Binder design against a bacterial PIN domain protein

The target is a bacterial PIN domain-containing protein, and the sequence used here may be just one domain of it.

Target sequence: MGTVVSTEAVLTEATHLLAGVAGGRASCVEFFLAGGAVLVPSSTASLRRARALLEKYADLPMDFADATLVALAEELDTTQVFTTDRTDFSVYRLADRRPFQILPEEL

The site includes two target strands, one around Val4 and the other around Phe82. Nearby helices add hydrophobic side chains such as Leu18, Phe31 and Leu69, and the site also takes in several acidic residues and the C-terminal tail.

The binder is a 68-residue minibinder that meets the target with three helices, a strand and their adjoining loops.

Starting sequence: MTEKEELKQRIEPFGPIVKILKEAGGDVSFYLLLAEGFPEAMKEFVEEYPDEVSEDVKELYKMFFPNQ

In silico complex, binder last:
Amino acid sequence: MGTVVSTEAVLTEATHLLAGVAGGRASCVEFFLAGGAVLVPSSTASLRRARALLEKYADLPMDFADATLVALAEELDTTQVFTTDRTDFSVYRLADRRPFQILPEEL
Amino acid sequence: MTEKEELKQRIEPFGPIVKILKEAGGDVSFYLLLAEGFPEAMKEFVEEYPDEVSEDVKELYKMFFPNQ
């Protein structure tokens, strides 16, 4: 049985983007409070990796939240990403090699 | 807390959040990393205990396993 995780940078961006949906900001925070996922804090090591990822993907619109998530995925050795926005994660790679498995297939 | 109740607690929050993301039109960069085995654990829970999960969770199950 596995754990679902994310980062505060992802939460921050998601709440910003949900401002136009009634109750969206609070519902996003409630997901984590209700136990849907665990927030993993950044470390010096994860920030160094995020910086390297921003440099590697400089030709793409990778933002800090994306970089924190790819860095976390490397730390946990998982390719399984839940998202409703498939565009960016289709081009990122885990440990410079493996493509991410983007879920759900239909939303 | 039992393993059943713990898994239910991890699955049920996905219902409301998926509903909100769909209302936003699908362009929200809400990203989660799923540990290996989580989608399968959800599938088994929904199939064994269909009366204990919300309709939102059942829709999520269909999204993860669209040919079921």

All structures here are computed, and each outcome is a prediction from the modeled interface, not a measurement. Below, the target's residues are marked as such, and all others belong to the binder.

The first design changes Leu7 to Phe and Arg10 to Gln, both in the first helix, and it ranks better than the start. Leu7 rests on target Met1, whereas Phe7 finds no lasting partner. Arg10 only grazes target Gly35 and Gly36, while the shorter, neutral Gln10 settles against the latter. Glutamine may suit this exposed backbone, but the two effects cannot be separated. This design becomes the current lead.

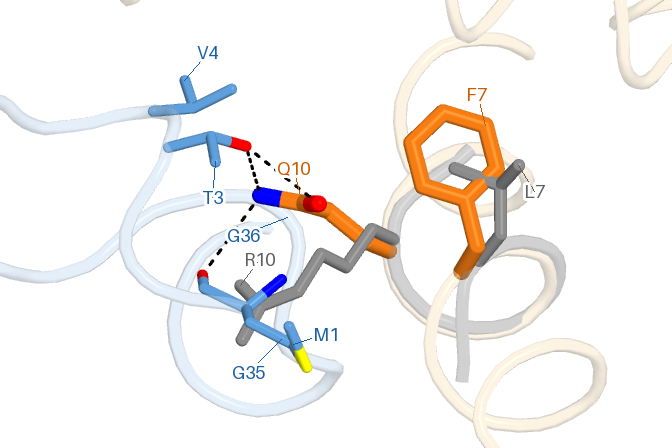
Leu7 to Phe and Arg10 to Gln near target Met1, Gly35 and Gly36, with old side chains in gray, new ones in orange and target residues in blue. Each close-up shows one of several predicted models, with close polar atoms joined by dashes; a bond that most other predictions lack is treated as absent in the text.

Ala24 to Met, further along the same helix, scores below the current lead. Alanine lies at the edge of contact with target Leu18 and Val21. Methionine reaches target Val21, but Ile20 and Glu23 both lose their hold on that residue. The larger side chain seems to displace its neighbors, so Ala24 stays.

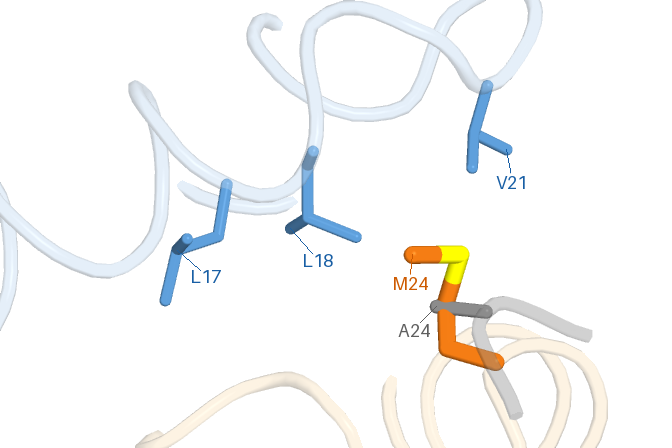
Ala24 to Met beside target Leu17, Leu18 and Val21.

Pro13 to Ala is predicted to be beneficial. Proline touches target Phe31, Ala34 and Gly36, and alanine keeps the first two. Around it, Gln9 and Gln10 gain hydrogen bonds to the backbone of target Ala34 and Gly36, respectively, and Ile17 reaches target Ser27. Proline lacks the amide hydrogen that a regular helix uses, so removing it plausibly lets the first helix sit better. Ala13 is carried forward.

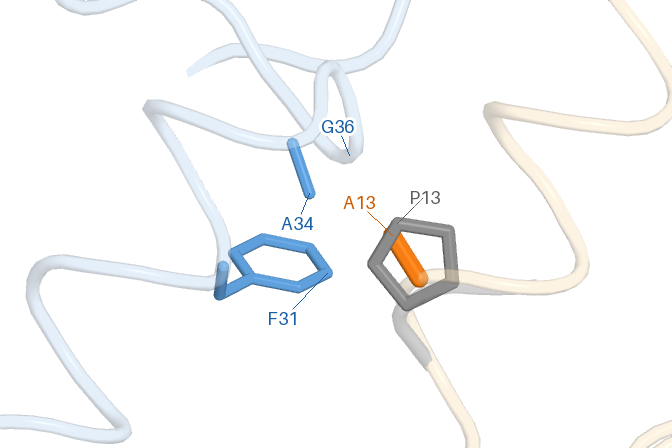
Pro13 to Ala with target Phe31, Ala34 and Gly36.

The next design pairs Phe7 to Tyr with Phe30 to Ile, and it ranks far worse. Tyr7 picks up target Met1. In the loop before the strand, Phe30 fills a hydrophobic pocket formed by target Ala14, Cys28, Phe31 and Phe32, while Ile30 reaches only target Ala14 and Phe32. An underfilled pocket is the likelier cause, although neither replacement is tested alone. Both are dropped.

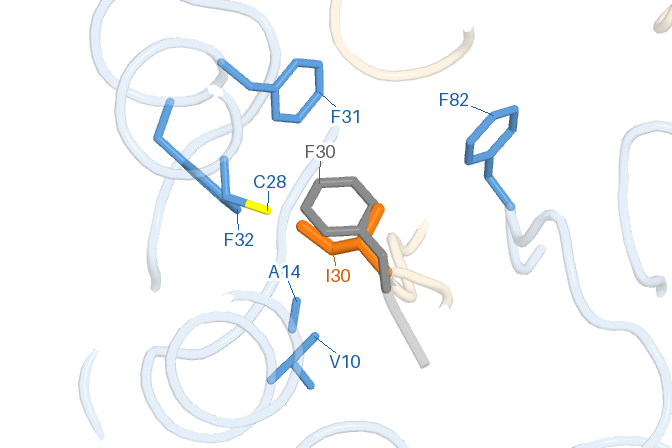
Phe30 to Ile among target Ala14, Cys28, Phe31 and Phe32.

Together, Ile20 to Met, Leu33 to Met and Glu36 to Ile score far below the current lead. Met20 keeps its helix contacts and adds target Ser27, but the binder shifts. Leu33, in the strand, pairs its backbone with target Val5 and lies against target Leu69, Leu72 and Ala73. Met33 instead takes Leu32's place by target Val4, Phe31 and Phe82. Ile36, replacing a loosely engaged loop glutamate, forms the backbone bond to target Thr3 that Ala35 makes in the lead. The strand appears to slip by one residue, which may explain the loss. None of the three is kept.

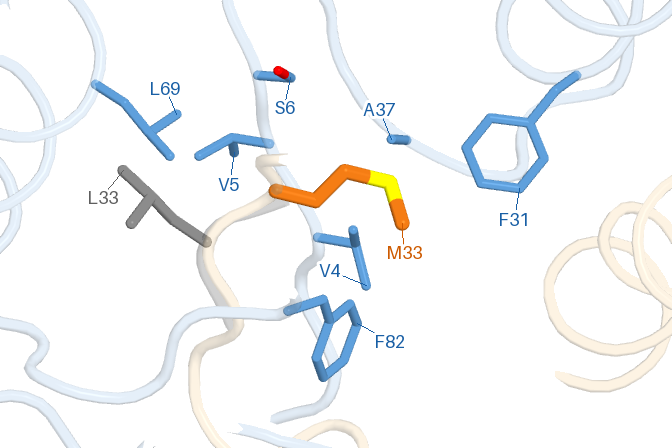
Leu33 to Met with target Val4, Val5, Phe31, Leu69 and Phe82.

Leu33 to Ile on its own is predicted to be neutral. Isoleucine preserves the backbone pairing with target Val5 and still touches target Leu69 and Ala73, though it gives up target Leu72 and Thr78. Those two contacts seem dispensable while the strand stays in place. The current lead retains Leu33.

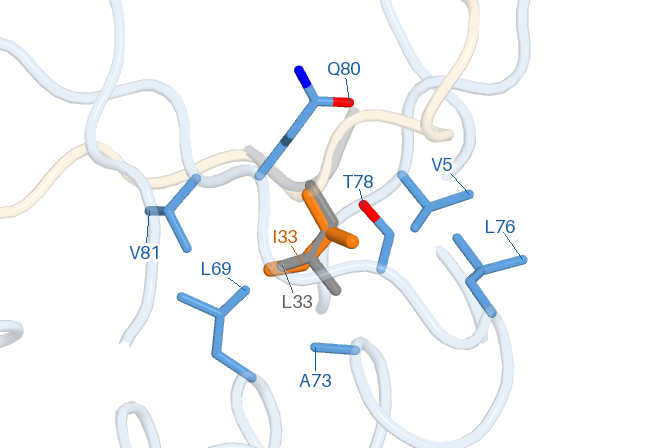
Leu33 to Ile near target Val5, Leu69 and Ala73.

Combining Lys22 to Arg, Phe30 to Ala and Leu33 to Ile is expected to hurt a great deal. In the first helix, Arg22 loses the lysine's contact with target Leu107. Ala30 leaves the phenylalanine's pocket and touches only target Leu18, while Ile33 moves to the spot by target Phe82 normally held by Leu32. Since Ile33 alone is tolerated, suspicion falls mainly on the missing ring at position 30, which may anchor the strand, though Arg22 could contribute. The design is set aside.

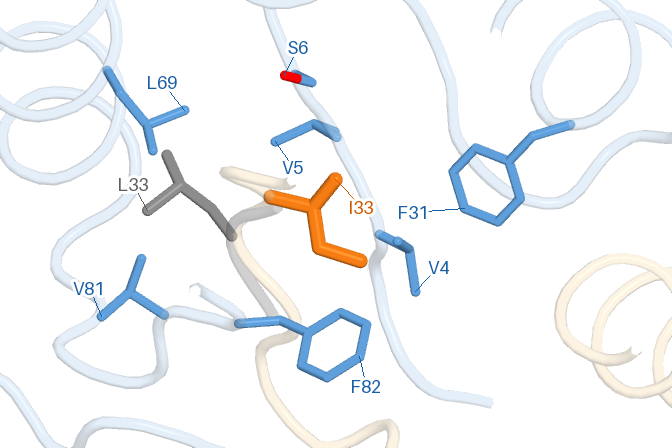
Leu33 to Ile with target Val4, Val5, Phe31 and Phe82.

Phe64 to Tyr, in the third helix, ranks worse. Phenylalanine sits against target Phe82, Leu103 and Pro104. Tyrosine keeps the last two but loses the aromatic partner, and Ala13 parts from target Ala34. The added hydroxyl probably fits poorly in this nonpolar patch, and Phe64 remains.

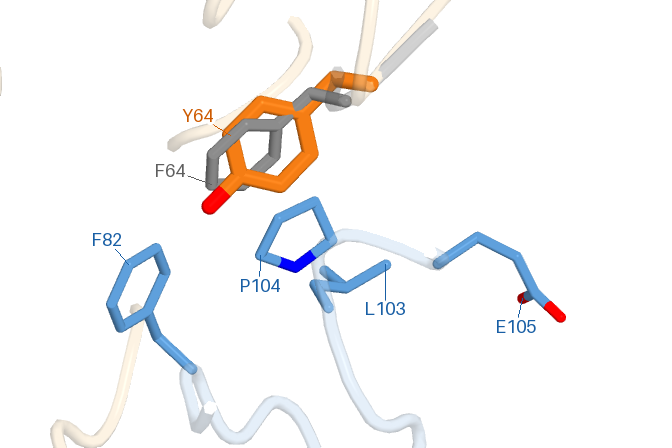
Phe64 to Tyr beside target Phe82, Leu103 and Pro104.

A design with Glu23 to Leu, Leu32 to Tyr and Ala35 to Leu is predicted to be deleterious. Leu23 loses the glutamate's contact with target Val21, and the binder changes position. Tyr32 leaves the leucine's hydrophobic site at target Val4, Phe31 and Phe82 and hydrogen bonds to target Ser6 and Asp85. Leu35 pairs with target Gln80, as Leu34 does in the lead, whereas Ala35 pairs with target Thr3. Larger side chains may again be pushing the strand out of register. The lead is unchanged.

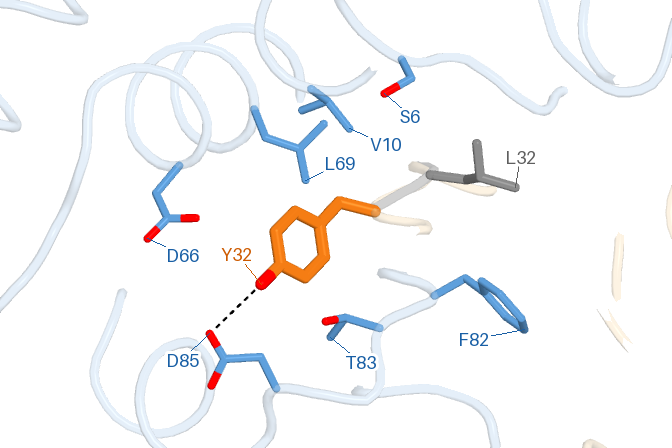
Leu32 to Tyr with target Ser6, Val10, Leu69, Thr83 and Asp85.

With Gly26 to Lys, Tyr31 to Leu and Phe64 to Tyr, the binder scores below the current lead. Its placement shifts, and the loop residue Lys26 meets target Leu18, where glycine only skirts target Thr84 and Asp85. Tyr31 makes a backbone hydrogen bond to target Ser6 and touches target Leu69, Val81, Thr83 and Phe89, but Leu31 contacts only target Phe31. Tyr64 keeps the phenylalanine's partners this time, yet it is unfavorable alone, so the loss cannot be assigned to the other two. All three are discarded.

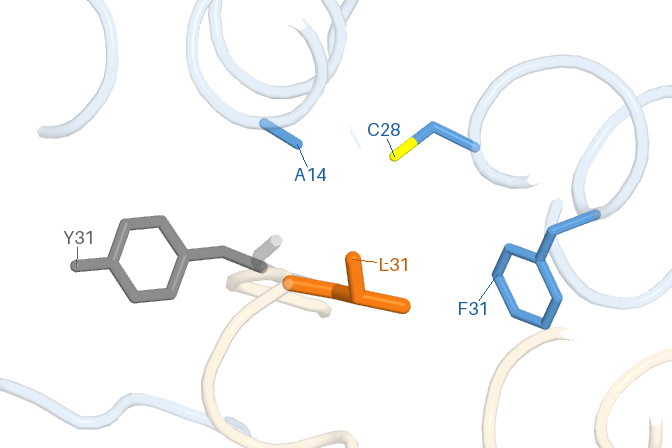
Tyr31 to Leu near target Ala14, Cys28 and Phe31, with the old binder laid onto the new pose.

Ser29 to Lys, in the loop before the strand, scores above the current lead. Serine offers a hydrogen bond to target Asp85. Lysine extends along target Leu17 and forms salt bridges with target Glu13, Asp63 and Asp66. A long, positively charged side chain complements this acidic cluster, which likely accounts for the gain. Leu21 and Phe30 also come into contact with target Phe82. Lys29 joins the lead.

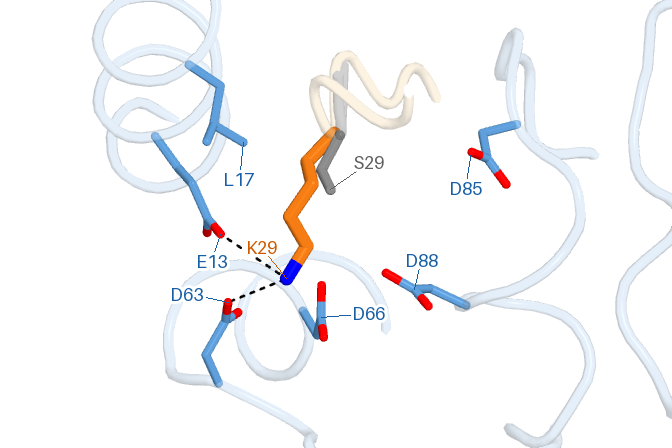
Ser29 to Lys among target Glu13, Leu17, Asp63, Asp66 and Asp85.

In the second helix, Phe38 to Leu is expected to hurt. The ring spans target Gly2 and Val4, while leucine reaches only the valine. Further off, Leu34 and Ala35 lose packing against target Gln80 and Thr78, and Lys29 loses its salt bridge to target Glu13. The larger residue may help brace the end of the strand, and Phe38 is retained.

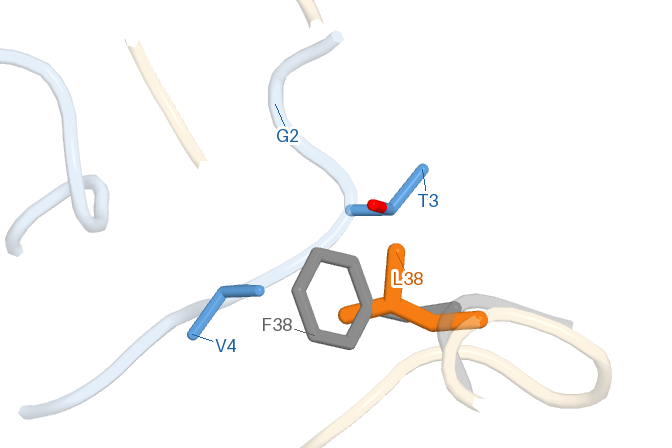
Phe38 to Leu beside target Gly2, Thr3 and Val4.

Changing Leu34 to Asn in the strand ranks worse. Leucine lies among target Val4, Gln80, Phe82 and Leu103. Asparagine keeps the backbone bonds to target Thr78 and Gln80 and adds a side-chain hydrogen bond to the latter, but loses target Val4 and Leu103. Phe14 and Leu21 also come off target Phe82. The new polar bond apparently cannot repay the lost hydrophobic packing, so Leu34 stays.

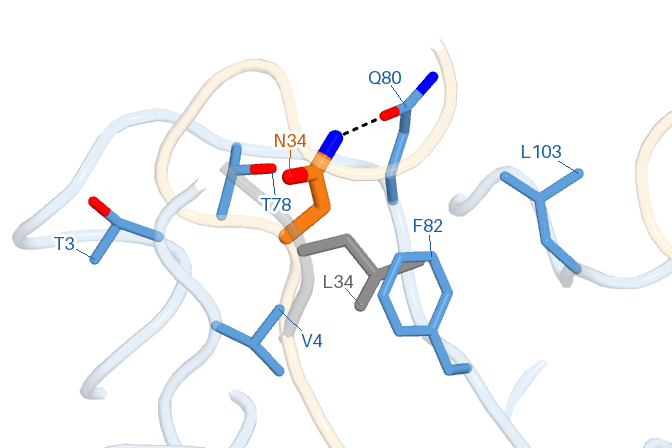
Leu34 to Asn with target Val4, Gln80, Phe82 and Leu103.

Pro39 to Leu, in the second helix, scores about level with the current lead. Proline touches target Gln80 and Leu103, and leucine only the latter. A few other contacts lapse, including that of Phe14 with target Phe82, at no evident cost. The replacement is not adopted.

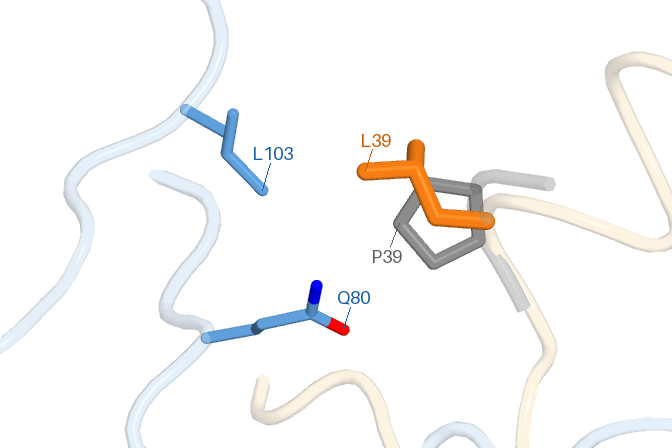
Pro39 to Leu near target Gln80 and Leu103.

Pro39 to Leu together with Met63 to Leu is also predicted to be neutral. Here Leu39 keeps both of proline's partners. In the third helix, Leu63 still touches target Pro104 and Leu107 but lacks methionine's backbone bonds to target Glu105 and Glu106. This suggests that those bonds to the tail count for little. The lead keeps Pro39 and Met63.

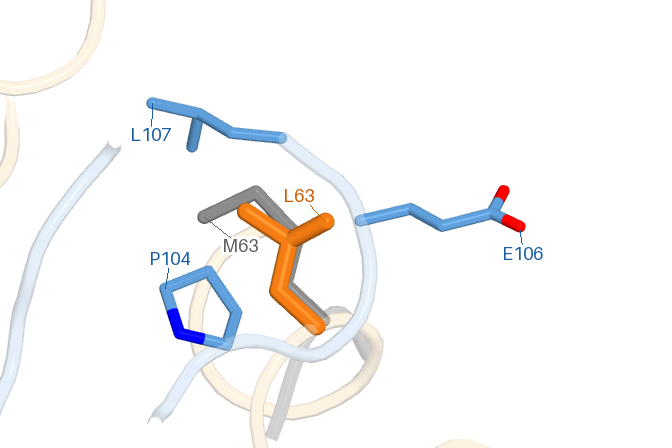
Met63 to Leu beside target Pro104, Glu106 and Leu107.

A design carrying Ile17 to Met, Tyr31 to Ser and Glu36 to Asp ranks better than the current lead. Met17 stays on target Cys28 and Phe31, while the contact with target Ser27 passes to Ile20. Ser31 gives up target Leu69 but keeps the backbone bond to target Ser6, still touches target Phe89 and adds a hydrogen bond to target Thr83. Asp36 hydrogen bonds to target Thr3, which glutamate simply rests against. The new bonds from short polar side chains may explain the gain, though no replacement is isolated. All three are kept.

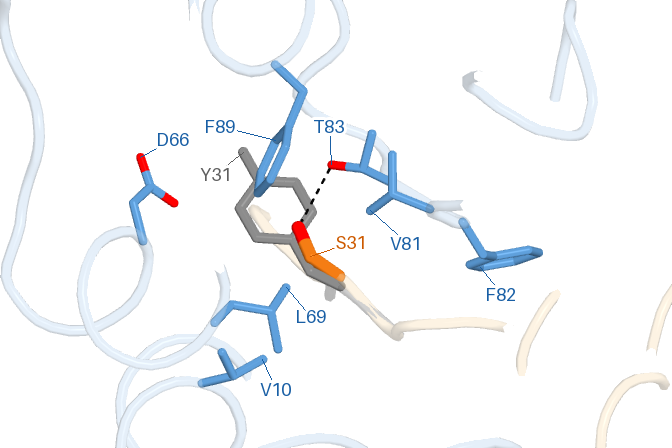
Tyr31 to Ser with target Leu69, Thr83 and Phe89.

This last design is the best overall. It ranks far better than the start and has a confidently predicted interface. It carries Leu7 to Phe, Arg10 to Gln, Pro13 to Ala, Ile17 to Met, Ser29 to Lys, Tyr31 to Ser and Glu36 to Asp.

Final sequence: MTEKEEFKQQIEAFGPMVKILKEAGGDVKFSLLLADGFPEAMKEFVEEYPDEVSEDVKELYKMFFPNQ

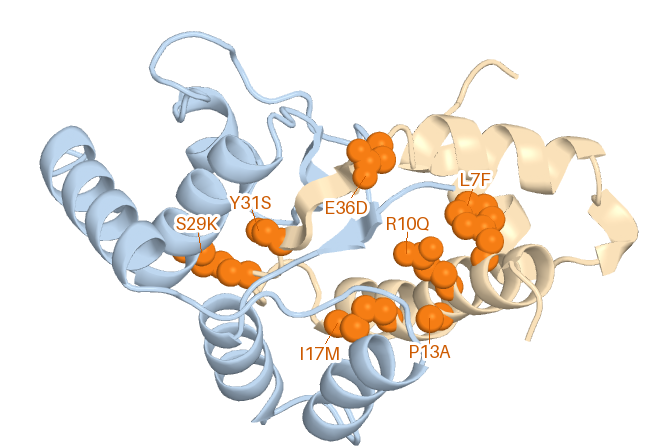
The whole final complex, with the target in pale blue, the binder in pale orange and the side chains that differ from the start as orange spheres.

The predictions favor a binder whose strand, residues 31 to 35, stays in register with both target strands. Its middle should be aliphatic: leucine at 32 and 34 against target Val4 and Phe82, and leucine or isoleucine at 33 toward target Leu69. Phenylalanine is preferred at 30, in the pocket by target Cys28 and Phe31, and also at 38 and 64. The first helix does better with alanine than proline at 13, and presents a hydrophobic face through Phe14, Met17, Ile20 and Leu21. Lysine at 29 is favored beside target Asp63 and Asp66, and short hydrogen-bonding residues at 31 and 36 fit as part of a combination. Positions 39 and 63 accept leucine without gain.

The predictions argue against methionine at 24, a smaller side chain at 38 and added polarity at 34 or 64. They also disfavor combinations that move the strand out of register or shrink Phe30, which include all the largest predicted losses.